The target is a bacterial recombinase domain-containing protein, possibly just one domain of it. The site is mostly helical, with acidic side chains around a hydrophobic patch and loops alongside.

Target sequence: MPKDEFDFEDPFELNGMAFLTEEDTTNDMAECFIEEFMWMGYGHKQILALFRNPHYVGPNMALAKRGEPFIRELISDVFARRGKTVTWKGA

Starting nanobody: QVQLQESGGGLVQPGGSLRLSCAASGTPIRNLYMGWYRQAPGKERELVASISSRGTTKYAESVEGRFTISRDNVKNTLYLQMNSLKPEDTAMYYCRDFFYASWGQGTQVTVSS

Backbone model:
Amino acid sequence: MPKDEFDFEDPFELNGMAFLTEEDTTNDMAECFIEEFMWMGYGHKQILALFRNPHYVGPNMALAKRGEPFIRELISDVFARRGKTVTWKGA
Amino acid sequence: QVQLQESGGGLVQPGGSLRLSCAASGTPIRNLYMGWYRQAPGKERELVASISSRGTTKYAESVEGRFTISRDNVKNTLYLQMNSLKPEDTAMYYCRDFFYASWGQGTQVTVSS
């Protein structure tokens, strides 16, 4: 089942709104948080634990608003962009 | 934690420019996701610009092309360059760090003829 790469080649329709939104800002902030700790050598499960830490008020609120499945997927996506496949089973 | 203090606000004529500064202490800002908000009297606080730790910037439609967010990691200071100012830009401007949810105390910008 070949993927339809045409969706990939028309990103403009997915990004028709180039300006700030609260949802986009929350997602961008969470992604940046993941990248900073991955850069410091944290594993994906450790980073999820950081989202649960109320000391990191912004990421903690993002977890509360989006839910854990969303944050896990975002962590997985960030790691995948660096060539790292992560597994959540057996945490 | 990070402590934030804004400065650089003032009274300016329409079409003028101002540069706001947000001095940070306690944590290097190079690792933070930060932004500038503004609040006009009787309105809700709105995000006008953001900058990621990697330097990616985004802007509200109302300020795109006129405002520029930047930072100096050596001085640990976030900036907002505001050009082509309009009366609608009149507001208290606040610096924010999104990781710790820290706010500065604000600096007033007033644009009037």

Residues are numbered sequentially along each chain, not by an antibody scheme, and every substitution is in the nanobody. All structures and binding outcomes here are computed, and none has been tested experimentally.

At the start, the nanobody's CDR1 loop and part of CDR2 face the helix carrying target Asp28, Cys32 and Glu36. CDR3 lies against target Met29, Phe33 and residues 55 to 58, while CDR2 and the framework reach target Phe19 and Leu20.

## Trial 1: Positions 33, 54 and 99

What happens with p.Tyr33Met, p.Arg54Asn and p.Phe99Val?

Result: The variant is a far poorer predicted binder, with no reliable pose. In the starting design, Tyr33 (CDR1) and Phe99 (CDR3) both cover target Met29 and Cys32, while Arg54 (CDR2) only grazes target Glu35. Losing both rings probably leaves the hydrophobic patch poorly covered.

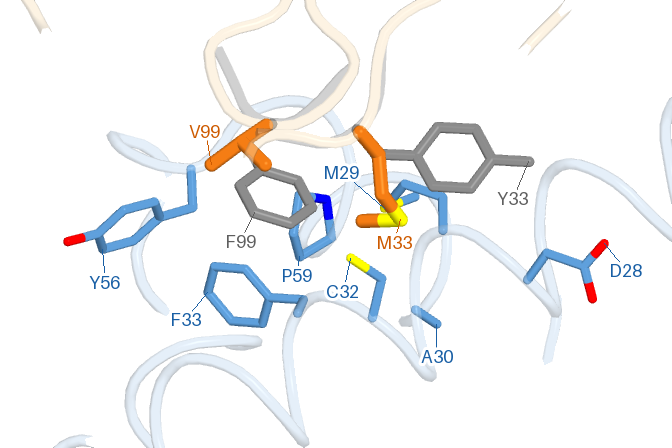
p.Phe99Val and p.Tyr33Met overlaid on the earlier pose near target Met29, Cys32 and Phe33, with old side chains gray, new ones orange and target residues blue. Here and below, any dashes link polar atoms that lie close in one sampled model; the discussion ignores those that don't recur across predictions.

## Trial 2: Two changes in CDR1

How does the design take p.Asn31Phe and p.Tyr33Lys?

Result: It becomes a much poorer predicted binder and cannot be placed confidently. Phenylalanine cannot make Asn31's hydrogen bond to target Glu36. Lysine might suit target Asp28, but it probably replaces Tyr33's broad packing surface badly.

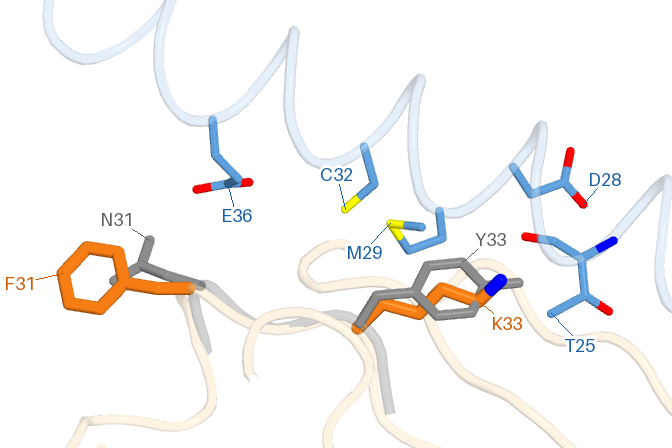
p.Tyr33Lys and p.Asn31Phe overlaid on the earlier pose near target Asp28, Met29 and Glu36.

## Trial 3: Along CDR2

What do p.Ser53Trp, p.Arg54Thr and p.Tyr59Ile do?

Result: They give a far poorer predicted binder. Trp53 rests on target Cys32 and Glu36 without serine's hydrogen bond, and Thr54 makes no lasting contact. The pose shifts, perhaps to fit the bulky tryptophan, and position 59 loses its backbone bond to target Leu20.

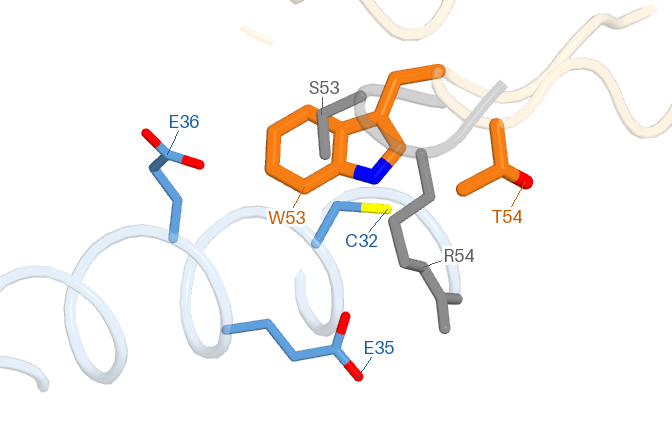
p.Ser53Trp and p.Arg54Thr beside target Cys32, Glu35 and Glu36.

## Trial 4: Positions 31, 99 and 101

What comes of p.Asn31Pro, p.Phe99Ile and p.Ala101Gly?

Result: This is a better predicted binder, and all three substitutions carry forward. Ile99 keeps the backbone hydrogen bonds to target Val57 and Gly58, stays on target Met29 and Phe33, and trades target Cys32 for Pro59. Gly101 only brushes target Val57. Positions 31 and 53 lose their bonds to target Glu36, which the nanobody's Leu32 now touches. These mixed changes do not clearly explain the gain.

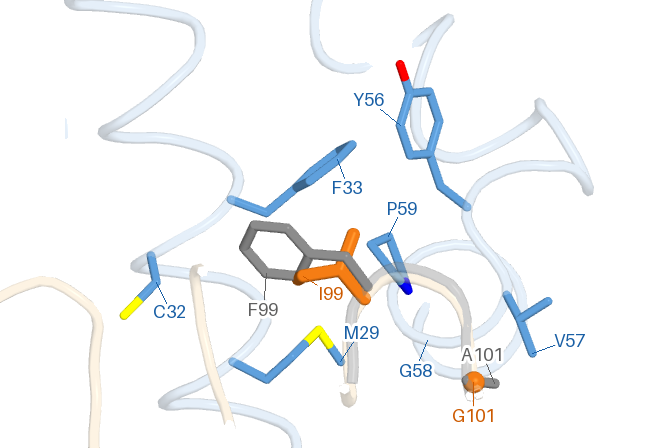
p.Phe99Ile and p.Ala101Gly near target Met29, Phe33, Val57 and Pro59.

## Trial 5: Positions 30, 32 and 50

How do p.Arg30Gln, p.Leu32Gly and p.Ser50Leu fare?

Result: The variant is a poorer predicted binder than the best design so far. Leu50 settles against target Leu20, and Gln30 grazes target Glu36 and Met40. However, glycine gives up Leu32's packing on target Phe33 and Glu36 and may loosen CDR1. The pose shifts, costing Phe98 a backbone bond to target Gly58.

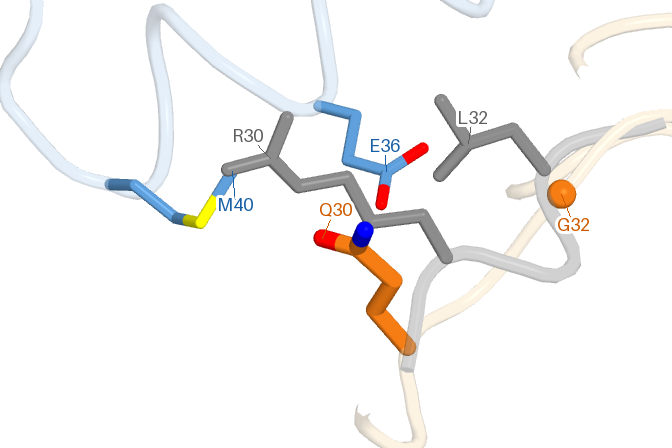
p.Arg30Gln and p.Leu32Gly near target Glu36 and Met40, with the old binder overlaid on the new pose.

## Trial 6: Neighbors in CDR3

What follows from p.Phe98Ile and p.Ile99Leu?

Result: A much poorer predicted binder emerges, without a dependable pose. Beforehand, both residues touch target Met29 and bond to the backbone of target Gly58. The replacements are still hydrophobic, so shape may matter: branching close to the backbone at 98 could disturb this stretch.

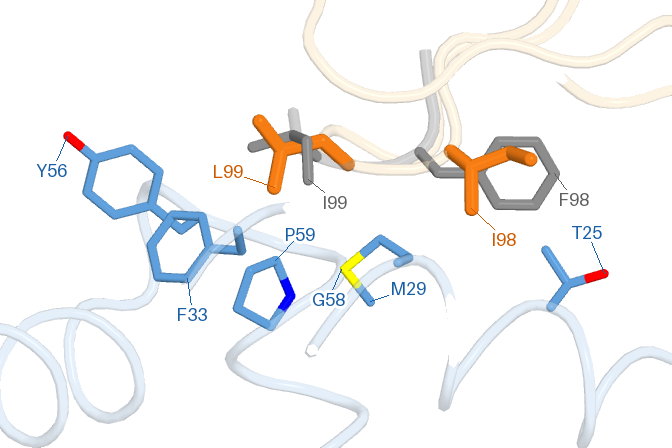
p.Ile99Leu and p.Phe98Ile near target Thr25, Met29, Phe33 and Gly58.

## Trial 7: Positions 31 and 57

What is the effect of p.Pro31His and p.Thr57Ala?

Result: The pair makes a better predicted binder and is kept. Where proline had no lasting contact, His31 hydrogen-bonds to target Glu36 and lies against it. Ser53 regains its bond to that glutamate as Leu32 lets go. Position 57 in CDR2 has no steady contact either way, so histidine, which can donate a hydrogen bond, is the likelier contributor.

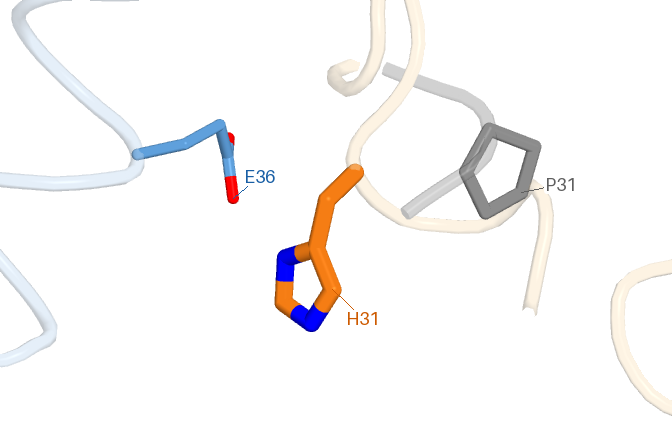
p.Pro31His beside target Glu36, with the old binder overlaid on the new pose.

## Trial 8: Positions 33, 98 and 100

Where do p.Tyr33Met, p.Phe98Val and p.Tyr100Asn lead?

Result: They lead to a far poorer predicted binder with no trustworthy pose. Three rings go at once: Tyr33 from the target's helix, Phe98 from target Thr25, and Tyr100 from target His55 and Tyr56. The lost packing is a plausible cause, but the blame cannot be divided.

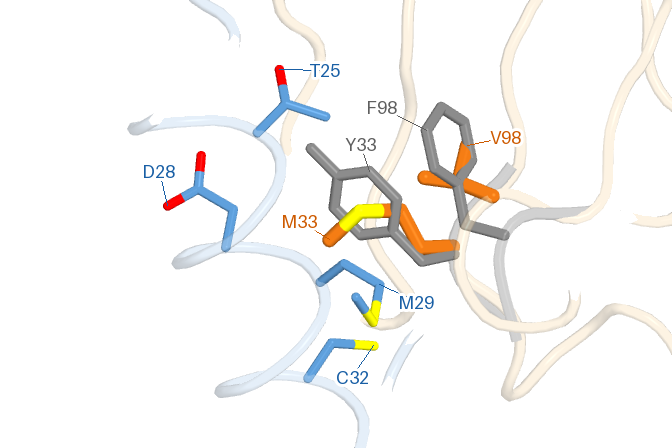
p.Tyr33Met and p.Phe98Val overlaid on the earlier pose near target Thr25, Met29 and Cys32.

## Trial 9: Three in a row in CDR3

What happens with p.Phe98Leu, p.Ile99Phe and p.Tyr100Arg?

Result: This variant is a better predicted binder and becomes the best design so far. Phe99 again covers target Met29, Cys32 and Phe33, keeping its backbone bonds. Leu98 touches the target only lightly, and Arg100 stays on target Tyr56 but leaves His55.

Elsewhere, Tyr33 gains a hydrogen bond to target Asp28, and Arg54 forms salt bridges with target Asp28 and Glu31. These may outweigh the loss of Lys58's bridge to target Asp28 and Ser53's bond to target Glu36. A change in one loop can evidently alter contacts in the others.

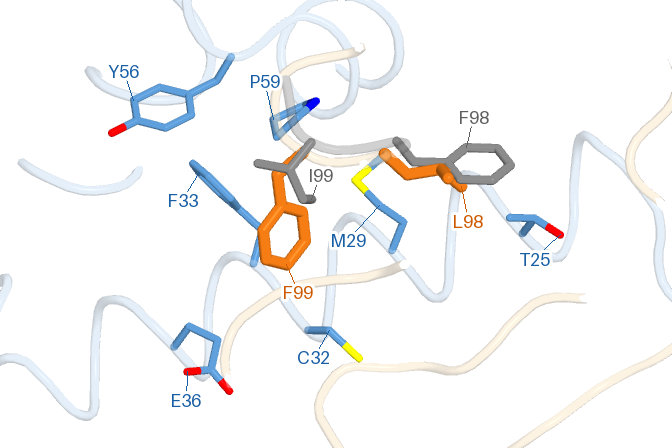
p.Ile99Phe and p.Phe98Leu near target Thr25, Met29, Cys32 and Phe33.

## Trial 10: Positions 54 and 101

What do p.Arg54Glu and p.Gly101Asn bring?

Result: The outcome is a poorer predicted binder. Arg54 bridges target Asp28, Glu31 and Glu35, despite sitting near target Arg81. Glu54 instead pairs with target Arg82 and lies close to the like-charged Glu35. Asn101 adds packing on target Val57, but the charge reversal probably costs more, and Tyr33 and Tyr59 lose hydrogen bonds too.

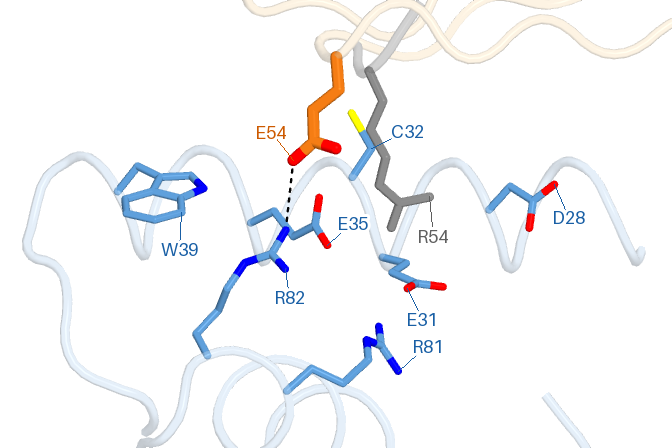
p.Arg54Glu among target Asp28, Glu31, Glu35, Arg81 and Arg82.

## Trial 11: One change in each loop

How does the design respond to p.His31Gln, p.Arg54Asn and p.Phe99Arg?

Result: It is a far poorer predicted binder, and its pose is uncertain. Glutamine could in principle replace His31's bond to target Glu36, but asparagine cannot make Arg54's salt bridges. Arginine at 99 would also put a charge on target Met29 and Phe33, a likely mismatch.

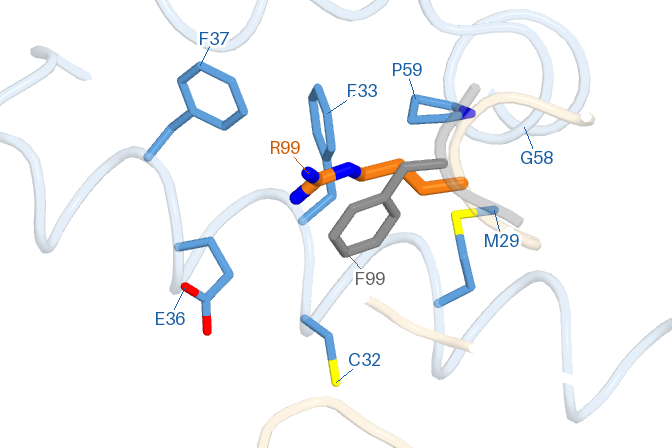
p.Phe99Arg overlaid on the earlier pose near target Met29, Cys32 and Phe33.

## Trial 12: Positions 33, 98 and 99

What comes of p.Tyr33Ser, p.Leu98Val and p.Phe99Met?

Result: The modeled complex loses its defined pose, and this is a much poorer predicted binder. Leu98 has little contact to lose, but both rings over target Met29 and Cys32 disappear. Serine is probably too short to fill in for tyrosine, and methionine lacks phenylalanine's rigid face.

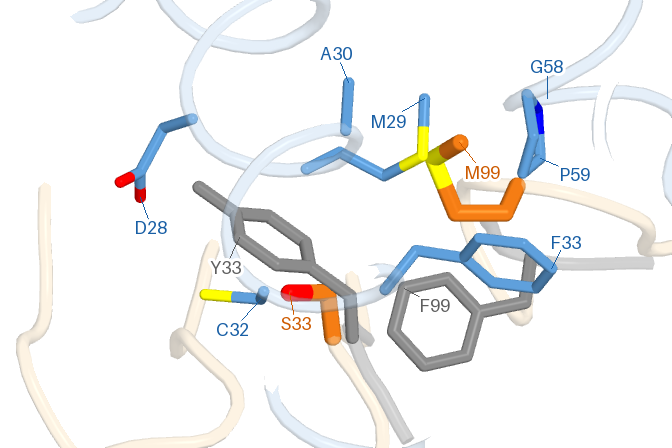
p.Phe99Met and p.Tyr33Ser overlaid on the earlier pose near target Asp28, Met29 and Cys32.

## Trial 13: Positions 33, 52 and 98

What is the effect of p.Tyr33Asn, p.Ser52Ile and p.Leu98Tyr?

Result: The nanobody is a far poorer predicted binder and docks differently. Asn33 moves to target Phe12 and the backbone of Thr25, Ile52 meets target Phe19, and Tyr98 hydrogen-bonds to target Glu22. These new contacts apparently fail to replace the original fit around target Asp28, Met29 and Cys32.

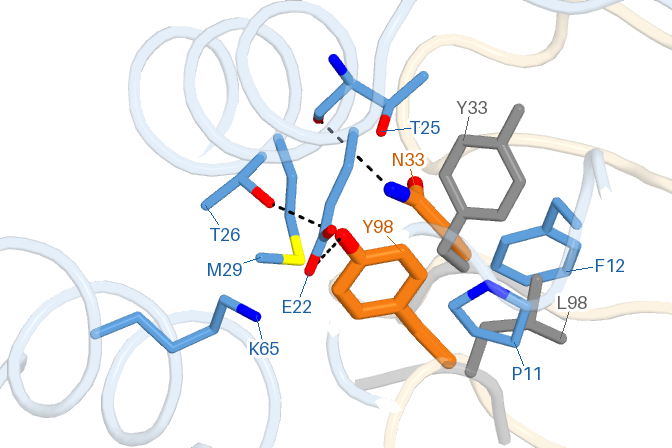
p.Leu98Tyr and p.Tyr33Asn near target Phe12, Glu22 and Thr25, with the old binder overlaid on the new pose.

## Trial 14: Positions 33, 52 and 54

How do p.Tyr33Leu, p.Ser52Met and p.Arg54Ser fare?

Result: Together they make a much poorer predicted binder, lacking a credible pose. Neither leucine nor serine can be expected to keep the bonds that Tyr33 and Arg54 make to target Asp28. Methionine may also crowd the spot where Ser52 just reaches target Asp28 and Cys32.

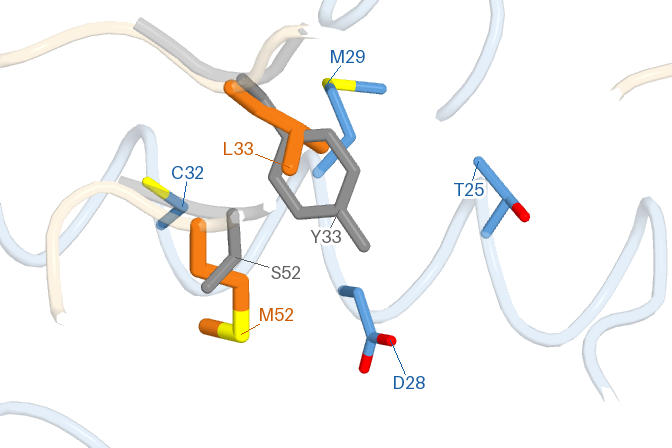
p.Tyr33Leu and p.Ser52Met near target Asp28, Met29 and Cys32.

## Trial 15: Positions 33, 54 and 98

What follows from p.Tyr33Asn, p.Arg54Asn and p.Leu98Glu?

Result: This is a far poorer predicted binder, with no clear placement. The asparagines remove Tyr33's ring and Arg54's charge, while glutamate replaces a leucine that skims target Met29 and Pro59. Making the nanobody more negative probably suits this acidic site badly.

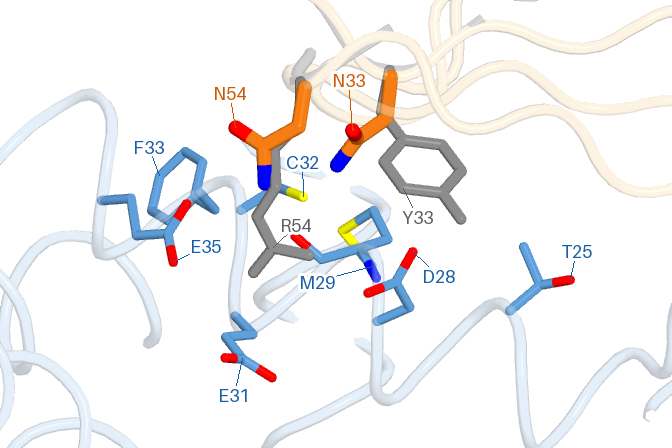
p.Tyr33Asn and p.Arg54Asn overlaid on the earlier pose near target Asp28, Glu31 and Glu35.

## Trial 16: Positions 33, 52 and 59

What do p.Tyr33Gly, p.Ser52Thr and p.Tyr59Ala do?

Result: They yield a much poorer predicted binder whose pose is unresolved. Threonine is a modest change at a light contact, and alanine could still offer Tyr59's backbone bond to target Leu20. The main suspect is glycine, which would leave a gap over target Met29 and Cys32.

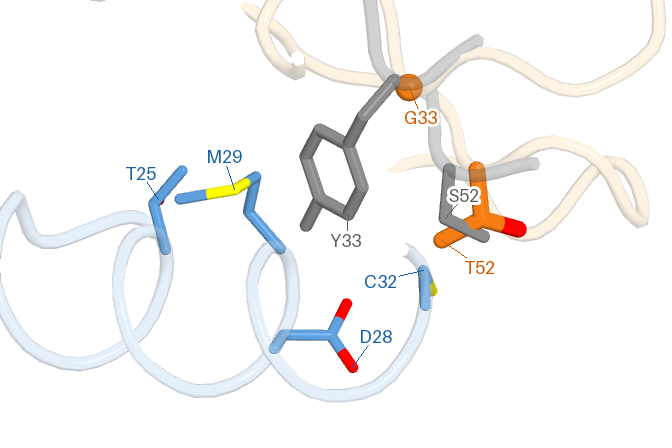
p.Tyr33Gly and p.Ser52Thr overlaid on the earlier pose near target Asp28, Met29 and Cys32.

## Trial 17: Positions 33 and 98

What happens with p.Tyr33Phe and p.Leu98Ala?

Result: The variant is a poorer predicted binder. Phe33 still covers target Met29 and Cys32, but has no hydroxyl for target Asp28. Ala98 gains a backbone bond to target Gly58, while Arg54 loses its bridges to target Asp28 and Glu31. The ring seems to hold the pose, and the hydroxyl may help organize the polar contacts.

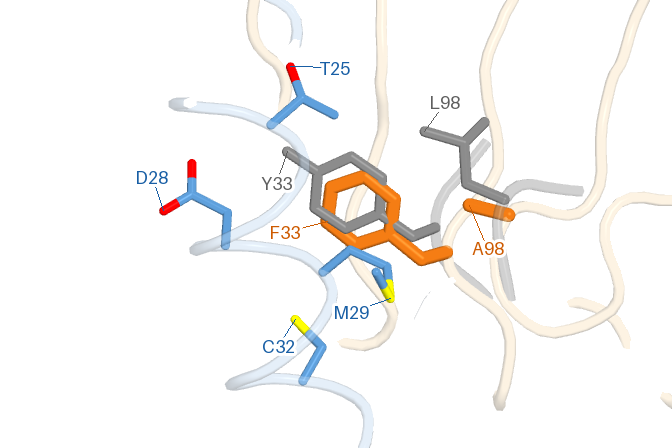
p.Tyr33Phe and p.Leu98Ala near target Thr25, Asp28, Met29 and Cys32.

## Trial 18: Two changes in CDR2

Where do p.Ser53His and p.Lys58Val lead?

Result: A poorer predicted binder comes out. His53 adds packing on target Cys32 and a hydrogen bond to target Glu35, and Val58 keeps lysine's contact with target Leu20. Arg54 slips off target Cys32, though, and one positive charge is gone. Either could matter, but the contacts leave the cause unclear.

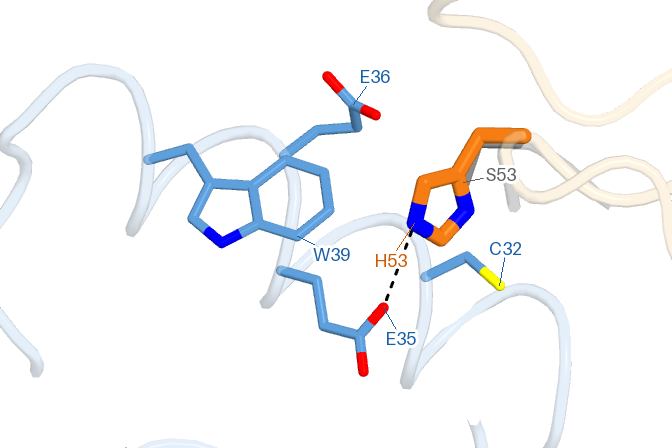
p.Ser53His beside target Cys32, Glu35 and Glu36.

## Trial 19: Positions 31, 98 and 101

What is the effect of returning to the starting residues with p.His31Asn, p.Leu98Phe and p.Gly101Ala?

Result: The design is a far poorer predicted binder. Locally it looks sound: Asn31 bonds to target Glu36, Phe98 rests on target Thr25, and Ala101 meets target Val57. Yet Tyr33's bond to target Asp28 and Arg54's bridges to target Asp28 and Glu31 vanish, even as Ser53 and Lys58 regain polar contacts. This reverses the exchange in trial 9, suggesting that the Tyr33 and Arg54 arrangement is the more valuable.

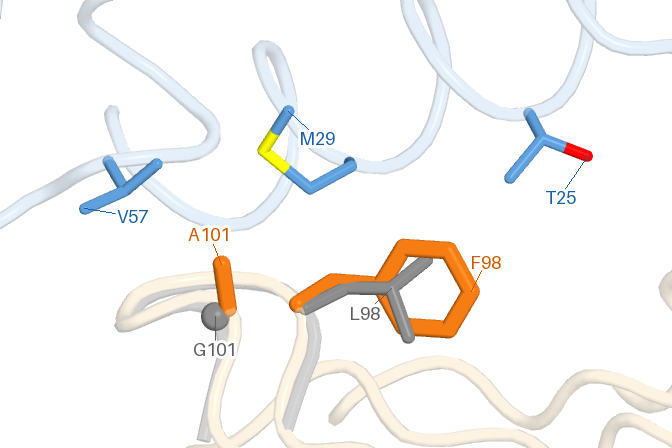
p.Leu98Phe and p.Gly101Ala near target Thr25, Met29 and Val57.

## The overall best design

The design from trial 9 is the best overall, a far better predicted binder than the start, with a confidently modeled interface. Its net substitutions are p.Asn31His, p.Thr57Ala, p.Phe98Leu, p.Tyr100Arg and p.Ala101Gly.

Final nanobody: QVQLQESGGGLVQPGGSLRLSCAASGTPIRHLYMGWYRQAPGKERELVASISSRGTAKYAESVEGRFTISRDNVKNTLYLQMNSLKPEDTAMYYCRDLFRGSWGQGTQVTVSS

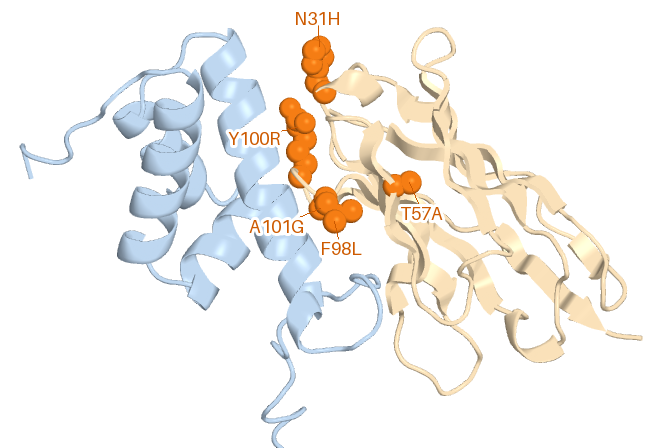
The final complex, with the target pale blue, the nanobody pale orange and side chains that differ from the start as orange spheres.

## What this target wants

The predictions favor hydrophobic cover for target Met29, Cys32 and Phe33, supplied by the nanobody's Tyr33 and Phe99. Every variant lacking Tyr33 is a poorer predicted binder. Isoleucine can serve at 99, where it preserves the backbone bonds to target Val57 and Gly58.

Around that patch, they favor partners for the target's acids: Arg54 for Asp28, Glu31 and Glu35, the Tyr33 hydroxyl for Asp28, and a hydrogen-bond donor such as His31 for Glu36. Leu98, Arg100 and Gly101 accompany this arrangement, while Leu47, Lys58, Tyr59, Glu61 and Glu64 hold the edge at target Phe19 and Leu20.

They disfavor non-aromatic residues at 33, loss of the positive charge at 54, bulk at 52 or 53, valine or isoleucine at 98, and a charge at 99. Because every trial combines substitutions, each of these preferences remains an inference.